Nanobody binding to an EndoIII-related endonuclease

The starting design was a 118-residue nanobody set against an EndoIII-related endonuclease from Bacillota. Every structure and binding effect described here was predicted by computation, not measured.

Target: MVLSNAFSKDAIAVDTHVFRVSNRIGLADSKDVLTTEKQLMEIIPKNLWSISHHLLIYHGRNLCTARKPKCDKCPVKEFCLYFKGRKI

Starting design: QVQLVESGGGLVRPGGSLRLSCAASGSISSFNYMGWYRQAPGKQRELVARIYRSGRIKYADSVKGRFTISRDNAKNAVYLQMNSLKPEDTAVYYCNAFNLVSPRFVYWGQGTQVTVSS

Computed backbone of the complex, before any changes:
Amino acid sequence: MVLSNAFSKDAIAVDTHVFRVSNRIGLADSKDVLTTEKQLMEIIPKNLWSISHHLLIYHGRNLCTARKPKCDKCPVKEFCLYFKGRKI
Amino acid sequence: QVQLVESGGGLVRPGGSLRLSCAASGSISSFNYMGWYRQAPGKQRELVARIYRSGRIKYADSVKGRFTISRDNAKNAVYLQMNSLKPEDTAVYYCNAFNLVSPRFVYWGQGTQVTVSS
């Protein structure tokens, strides 16, 4: 199962960056990777899965980091559920 | 370049109903989600309702059971049925959409005023 998903063109890989970013913005709403993967695949057209994966990773590495995210520089901060619901 | 235009706002008494419409100038089928935000004077814009491409829906707690979001891909439109309106629902209501792979990411309408007053 896991090996099949790792080599399949029919899935979106959900690493720690994709998981964090997608759930912070509100593209997904899940506490587990498998449900996050399913939710992303349901809302992103299949022909855009690869580019969407890379965009989410890039965003997670450079702006929406686990610690001290750079929300003031984030182009989607007005719609981000994390930013609007952010606790001090 | 997709544009979003809201309509259906107005003045209504407490307990009344309004239906908001959001017409898109192009196809909405590829947007990751669309929805409604609102902004009362002096407050930040807040999520009201969101409908994902999958059909999954999220509501703000303050509107659950009173508001219903829906979508018509053939008409490139999203709707917000607002029932049991309260004075605290008074705000400018904005249609919005999100497309992760678009250079703009986020699309906003210009807003429609909803006023709930006796």

Residues are numbered sequentially along each chain, not by an antibody scheme. The binder's Tyr37, Asn96, Val106 and Trp108 gathered around target Phe79, while its Tyr33, Tyr52 and Phe98 covered target Leu27. From CDR2, Arg50, Tyr52 and Arg56 hydrogen-bonded to the backbone of the target's Gly26–Leu27 loop. In CDR3, Leu100 and Val101 lay against a helical surface running from target Leu48 to Leu56.

1. The mutations were Ser30 to Glu in CDR1, Ile57 to Thr in CDR2 and Phe105 to Leu in CDR3. Ser30 had grazed target Pro45, Ile57 had made no lasting contact, and Phe105 had rested on target Pro75 and Val76. This binder was predicted to bind more avidly than the start and became the running best. Leu105 kept the same partners, while Glu30 and Thr57 had no steady hold on the target. The contacts did not explain the gain.

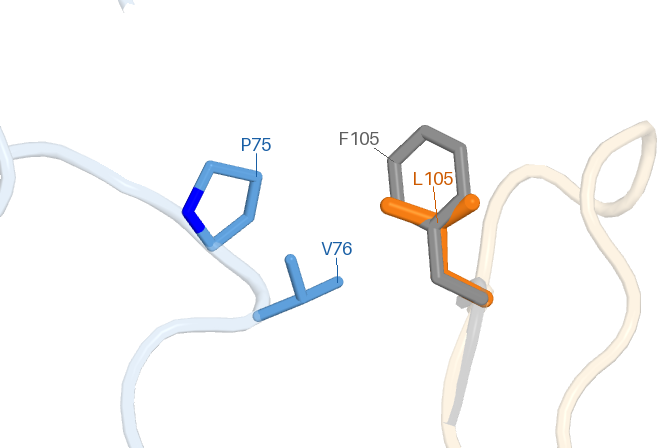
Binder Phe105 to Leu beside target Pro75 and Val76, with the old side chain gray, the new one orange and target residues blue. Dashes in these pictures mark polar contacts in a single prediction; the description keeps to bonds found in a majority of the models.

2. This variant combined Tyr52 to Val, Arg56 to Lys and Leu100 to Tyr. Tyr52 had bonded to target Gly26 and touched Leu27 and Ile43, Arg56 had bonded to target Leu27, and Leu100 had met target Ser52 and Leu56. In the model, the variant engaged the target far less strongly than the running best did. No reliable binding arrangement emerged, so the loss could not be traced to any contact.

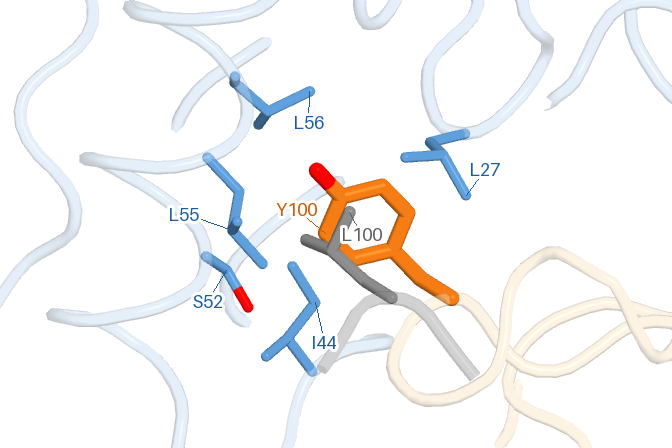
Binder Leu100 to Tyr, with target Ser52, Leu55 and Leu56.

3. Tyr33 to Leu in CDR1 came with Leu100 to Ile. In the running best, Tyr33 had touched target Leu27 and Phe79, and Leu100 target Ser52 and Leu56. The predicted outcome was a large gain in binding, and this variant became the running best. Both new side chains kept those partners. Binder Arg50 added a bond to the backbone of target Ile25, and binder Asn32 and Leu47 settled against target Ile43 and Leu81 respectively, although some contacts lapsed, including binder Arg56's bond to target Leu27. The new aliphatic shapes may have let the surfaces fit more closely, but neither mutation was tested alone.

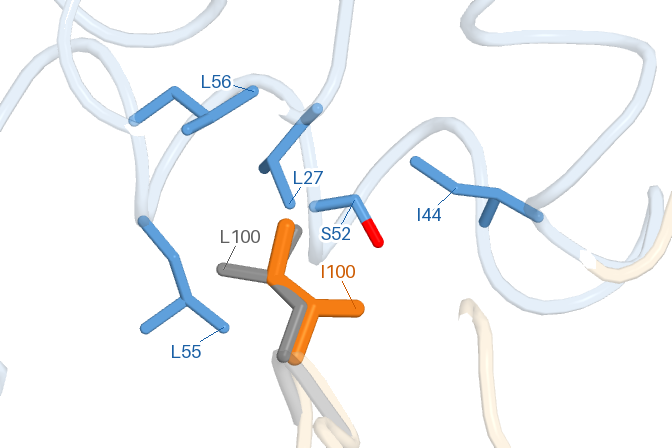
Binder Leu100 to Ile, with target Ser52, Leu55 and Leu56.

4. The mutations were Arg50 to Ser and, in CDR3, Phe98 to Pro. Arg50 had bonded to the backbone of target Ile25, Gly26 and Phe79, and Phe98 had lain against target Leu27 and Phe79. This binder was expected to bind far less avidly than the running best. It could not be placed on the target with confidence. Serine lacks arginine's reach and proline constrains a loop, so either could have contributed.

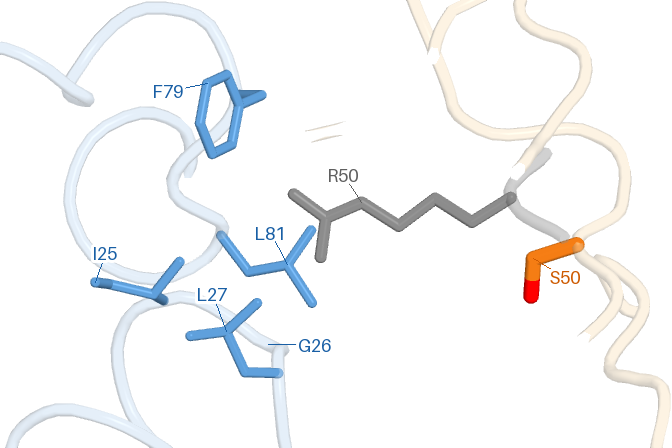
Binder Arg50 to Ser, with target Ile25, Gly26 and Phe79.

5. CDR2 received Arg50 to Ile, Tyr52 to Leu and Arg53 to Asn. Arg50 and Tyr52 had both bonded to target Gly26, and Arg53 had leaned on target Ile43 and Pro45. As modelled, the variant engaged the target far less strongly than the running best did. Ile50 made no stable contact, Leu52 reached only target Ile43, and Asn53 bonded to that residue's backbone. The new bond probably could not make up for releasing the target loop, to which an isoleucine side chain cannot donate hydrogen bonds.

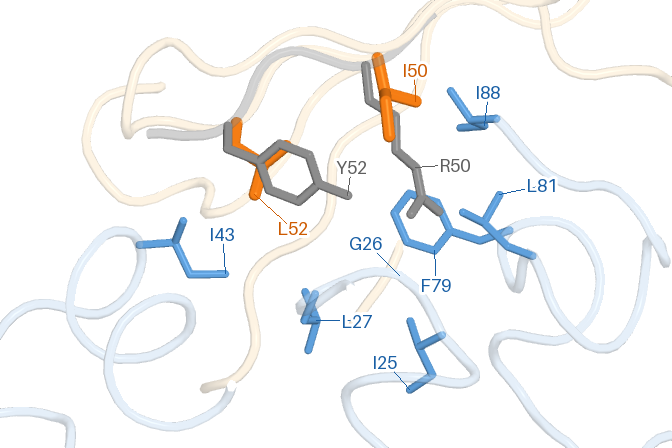
Binder Arg50 to Ile and Tyr52 to Leu, with target Gly26, Leu27, Ile43 and Phe79.

6. Tyr52 to Asn was paired with Ser54 to Ile, also in CDR2. Tyr52 had spanned target Leu27 and Ile43, and Ser54 had touched target Glu42. The computed outcome was a large loss of binding. Asn52 kept only target Ile43, Ile54 stayed on Glu42, and binder Arg56 formed a salt bridge with that glutamate. A small polar side chain was probably a poor substitute for a ring between hydrophobic residues.

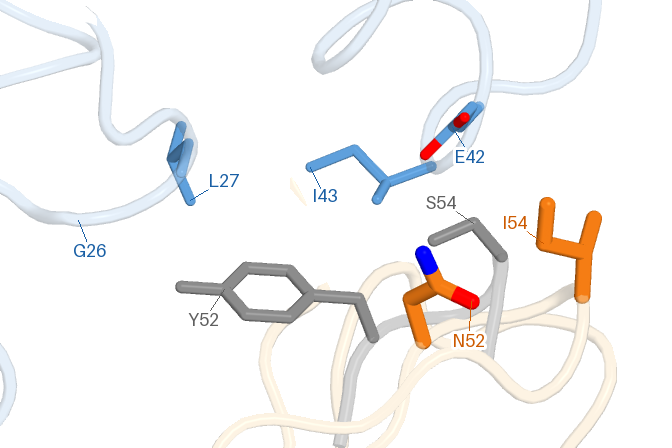
Binder Tyr52 to Asn and Ser54 to Ile, with target Gly26, Leu27, Glu42 and Ile43.

7. This variant carried Arg50 to Asn, Tyr52 to Ser and Ser54 to Ile. Arg50 and Tyr52 had held the target's Gly26 loop, with Ser54 beside target Glu42. The binder was predicted to bind far less avidly than the running best. Asn50 lost steady contact, Ser52 only brushed target Ile43, and Ile54 remained on target Glu42. The shorter side chains at 50 and 52 apparently could not reach the loop, even though both can form hydrogen bonds.

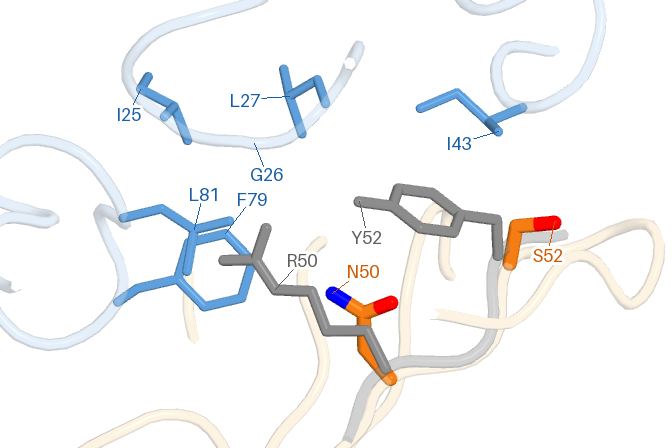
Binder Arg50 to Asn and Tyr52 to Ser, with target Gly26, Leu27, Ile43 and Phe79.

8. The mutations were Ser54 to Arg and Ile100 to Asp. Ser54 had met target Glu42, and Ile100 target Ser52 and Leu56. In the prediction, this variant engaged the target less strongly than the running best did. Arg54 touched target Glu42 without forming a salt bridge. Asp100 hydrogen-bonded to target Ser52 but left Leu56, and binder Val101 came off target Leu48. Placing a charge against this leucine-rich surface may have cost more than the bond returned.

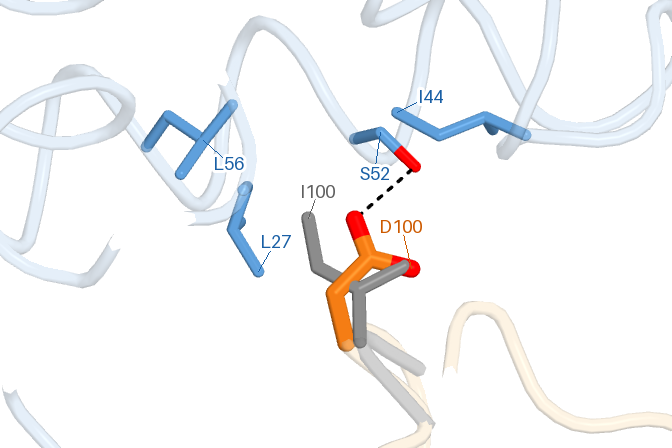
Binder Ile100 to Asp, with target Ser52 and Leu56.

9. Leu33 to Tyr came with Arg53 to Asn and Phe98 to Trp. Leu33 and Phe98 had shared target Leu27 and Phe79, while Arg53 had touched target Ile43 and Pro45. The predicted outcome was a large loss of binding. Both new rings kept those partners, Trp98 added target Val76, and Asn53 bonded to target Ile43 but left Pro45. Binder Arg50 and Asn96 no longer pressed against target Phe79, suggesting that the extra bulk displaced its neighbours.

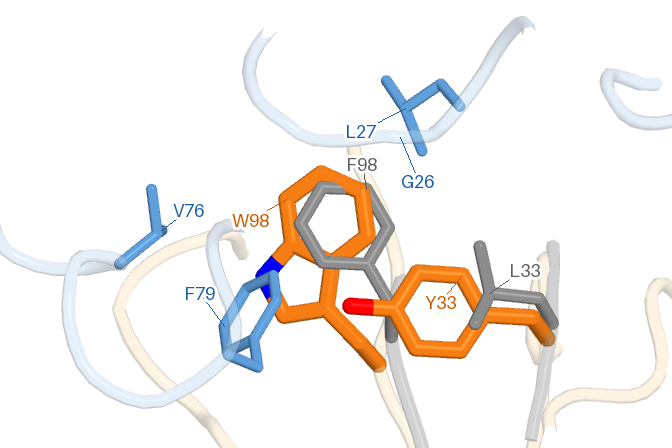
Binder Phe98 to Trp and Leu33 to Tyr, with target Leu27, Val76 and Phe79.

10. Asn32 to Gly in CDR1 was combined with Phe98 to Leu. Asn32 had bonded to the backbone of target Ile43, and Phe98 had covered target Leu27 and Phe79. This binder was expected to bind far less avidly than the running best. Gly32 scarcely reached target Ile43, while Leu98 retained the ring's partners. The missing hydrogen bond, a looser CDR1 or thinner packing at 98 could each have mattered.

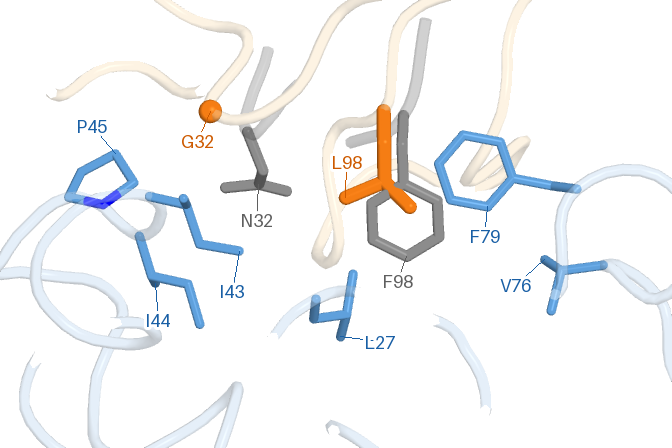
Binder Phe98 to Leu and Asn32 to Gly, with target Leu27, Ile43 and Phe79.

11. The mutations were Leu33 to Ala and Ser54 to Phe. Leu33 had sat against target Leu27 and Phe79, and Ser54 against target Glu42. The modelled variant engaged the target far less strongly than the running best did. It sat differently on the target, with Ala33 out of steady contact and Phe54 on target Ala28, Asp29 and Gln39. Alanine may have left a gap while the new ring favored another orientation.

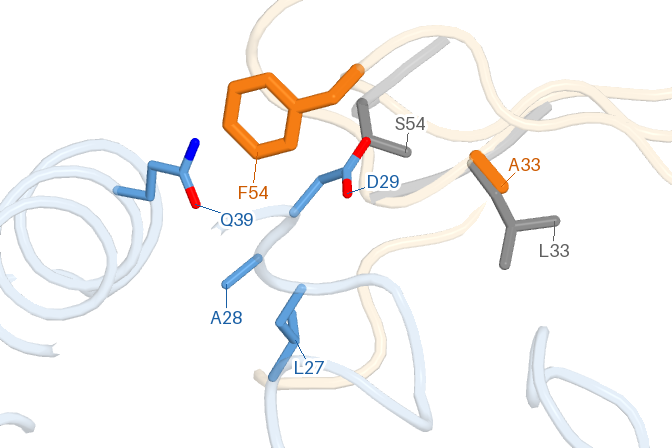
Binder Ser54 to Phe and Leu33 to Ala, with target Leu27, Ala28, Asp29 and Gln39, and the old binder laid onto the new pose.

12. This variant had Asn32 to Thr, Ser54 to Leu and Arg56 to Lys. Asn32 had bonded to target Ile43, while Ser54 and Arg56 had touched target Glu42 and Gln39 respectively. The computed outcome was a large loss of binding. Thr32 met target Ile43 and Ile44 without the bond, Leu54 stayed on target Glu42, and Lys56 had no lasting partner. As with glycine at 32, losing the asparagine's bond was a plausible but unisolated cause.

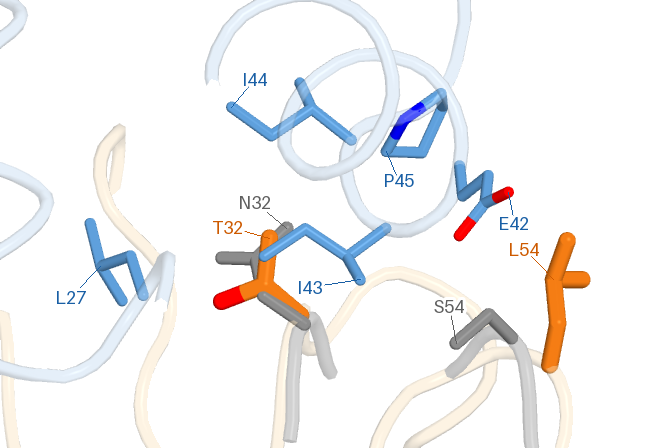
Binder Asn32 to Thr and Ser54 to Leu, with target Glu42, Ile43 and Ile44.

13. Arg56 to Lys and Lys58 to Gly in CDR2 accompanied Asn96 to Leu in CDR3. Arg56 had touched target Gln39, Lys58 had formed a salt bridge with target Asp29 and lain along Leu81, and Asn96 had met target Phe79. The binder was predicted to bind less avidly than the running best. Lys56 only skimmed target Gln39, Gly58 held nothing steadily, and Leu96 kept target Phe79. Losing Lys58's charge pairing and packing probably contributed.

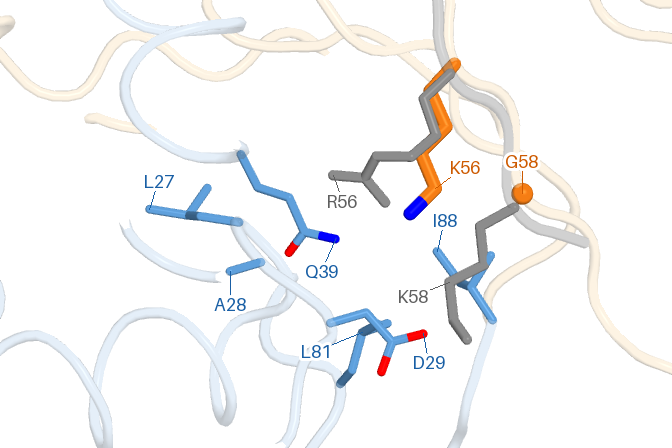
Binder Arg56 to Lys and Lys58 to Gly, with target Asp29, Gln39 and Leu81.

14. The mutations were Tyr52 to Phe and Ile100 to Leu. Tyr52 had bonded to target Gly26 and covered Leu27 and Ile43, and Ile100 had touched target Ser52 and Leu56. In the model, this variant engaged the target about as strongly as the running best, which was retained. Both residues kept their packing partners, Phe52 lost the hydrogen bond, and binder Val101 gained target Leu55. This suggested that the ring at 52 mattered more than its hydroxyl.

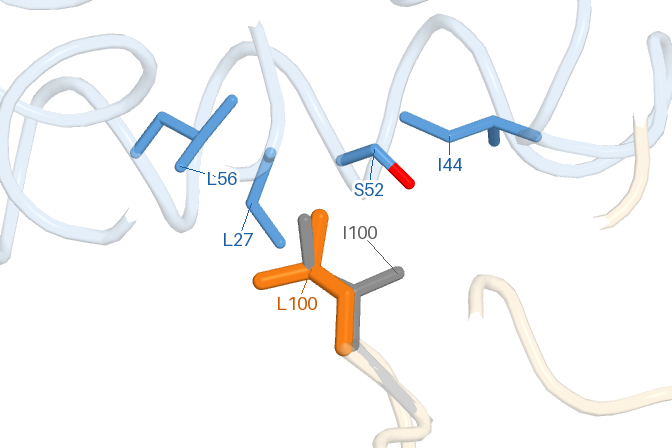
Binder Ile100 to Leu, with target Ser52 and Leu56.

15. Leu33 to Phe was paired with Arg53 to Tyr. Leu33 had contacted target Leu27 and Phe79, and Arg53 target Ile43 and Pro45. The predicted outcome was a large loss of binding. Phe33 kept the same partners, Tyr53 gave up target Pro45, and binder Arg50 lost its bond to target Ile25. A ring at 33 may have fitted poorly, although the change at 53 could also have been responsible.

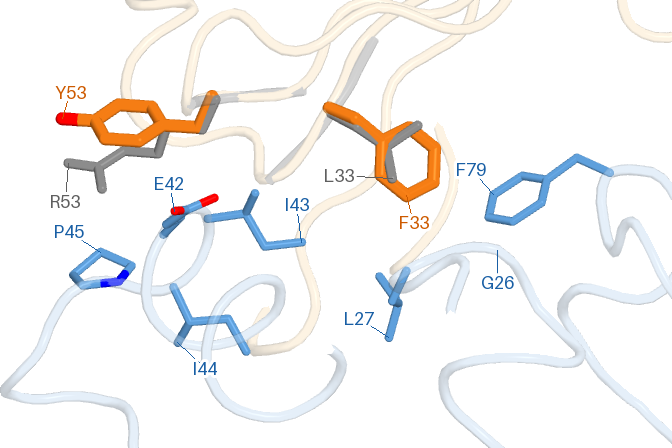
Binder Leu33 to Phe and Arg53 to Tyr, with target Leu27, Ile43, Pro45 and Phe79.

16. Leu33 to Phe came with Ile100 to Leu. Leu33 had rested on target Leu27 and Phe79, and Ile100 on target Ser52 and Leu56. This binder was expected to bind less avidly than the running best. Both replacements kept those partners and CDR3 gained contacts, but binder Asn32, Arg45 and Leu47 lost contacts with target Ile43, Lys84 and Leu81 respectively. Since Leu100 had been tolerated in variant 14, the bulkier Phe33 was the likelier cause.

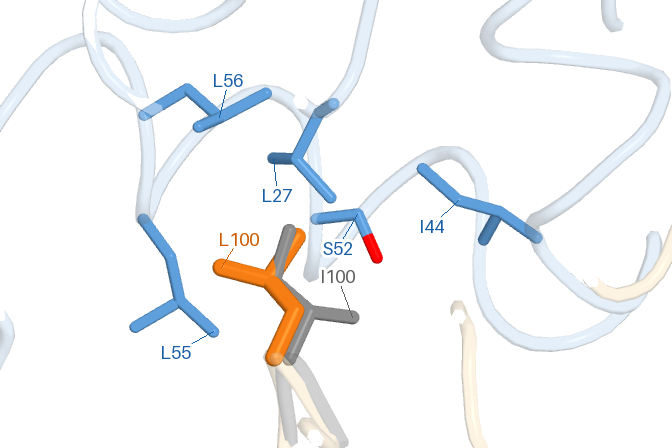
Binder Ile100 to Leu, with target Ser52, Leu55 and Leu56.

The best design overall was variant 3, which carried Ser30 to Glu, Tyr33 to Leu, Ile57 to Thr, Leu100 to Ile and Phe105 to Leu. It was predicted to bind far more strongly than the start, with a confidently modelled interface.

Final design: QVQLVESGGGLVRPGGSLRLSCAASGSISEFNLMGWYRQAPGKQRELVARIYRSGRTKYADSVKGRFTISRDNAKNAVYLQMNSLKPEDTAVYYCNAFNIVSPRLVYWGQGTQVTVSS

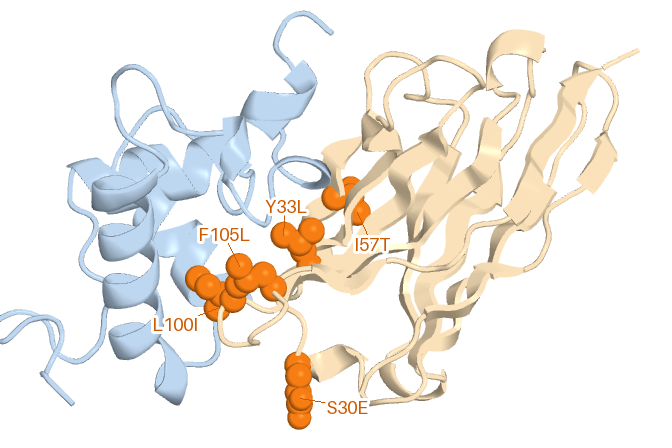
The whole final complex, with the target pale blue, the binder pale orange and side chains that differ from the start as orange spheres.

Because mutations always came in groups, what this target wanted at each position remained an inference. The predictions favored a binder that covered target Leu27 and Phe79 with a medium aliphatic side chain, leucine, at 33 and with phenylalanine at 98. They also favored a long hydrogen-bond donor, arginine, at 50 to reach the target backbone, an aromatic ring at 52 across target Leu27 and Ile43, and asparagine at 32 to bond to target Ile43.

Around that core, they favored binder Arg53 against target Pro45, binder Lys58 beside target Asp29, and isoleucine or leucine at 100 against target Leu56. They disfavored variants with shorter side chains at 50, no ring at 52, a ring or alanine at 33, or aspartate or tyrosine at 100. No variant that enlarged binder Ser54 or replaced binder Phe98 matched the running best in predicted binding.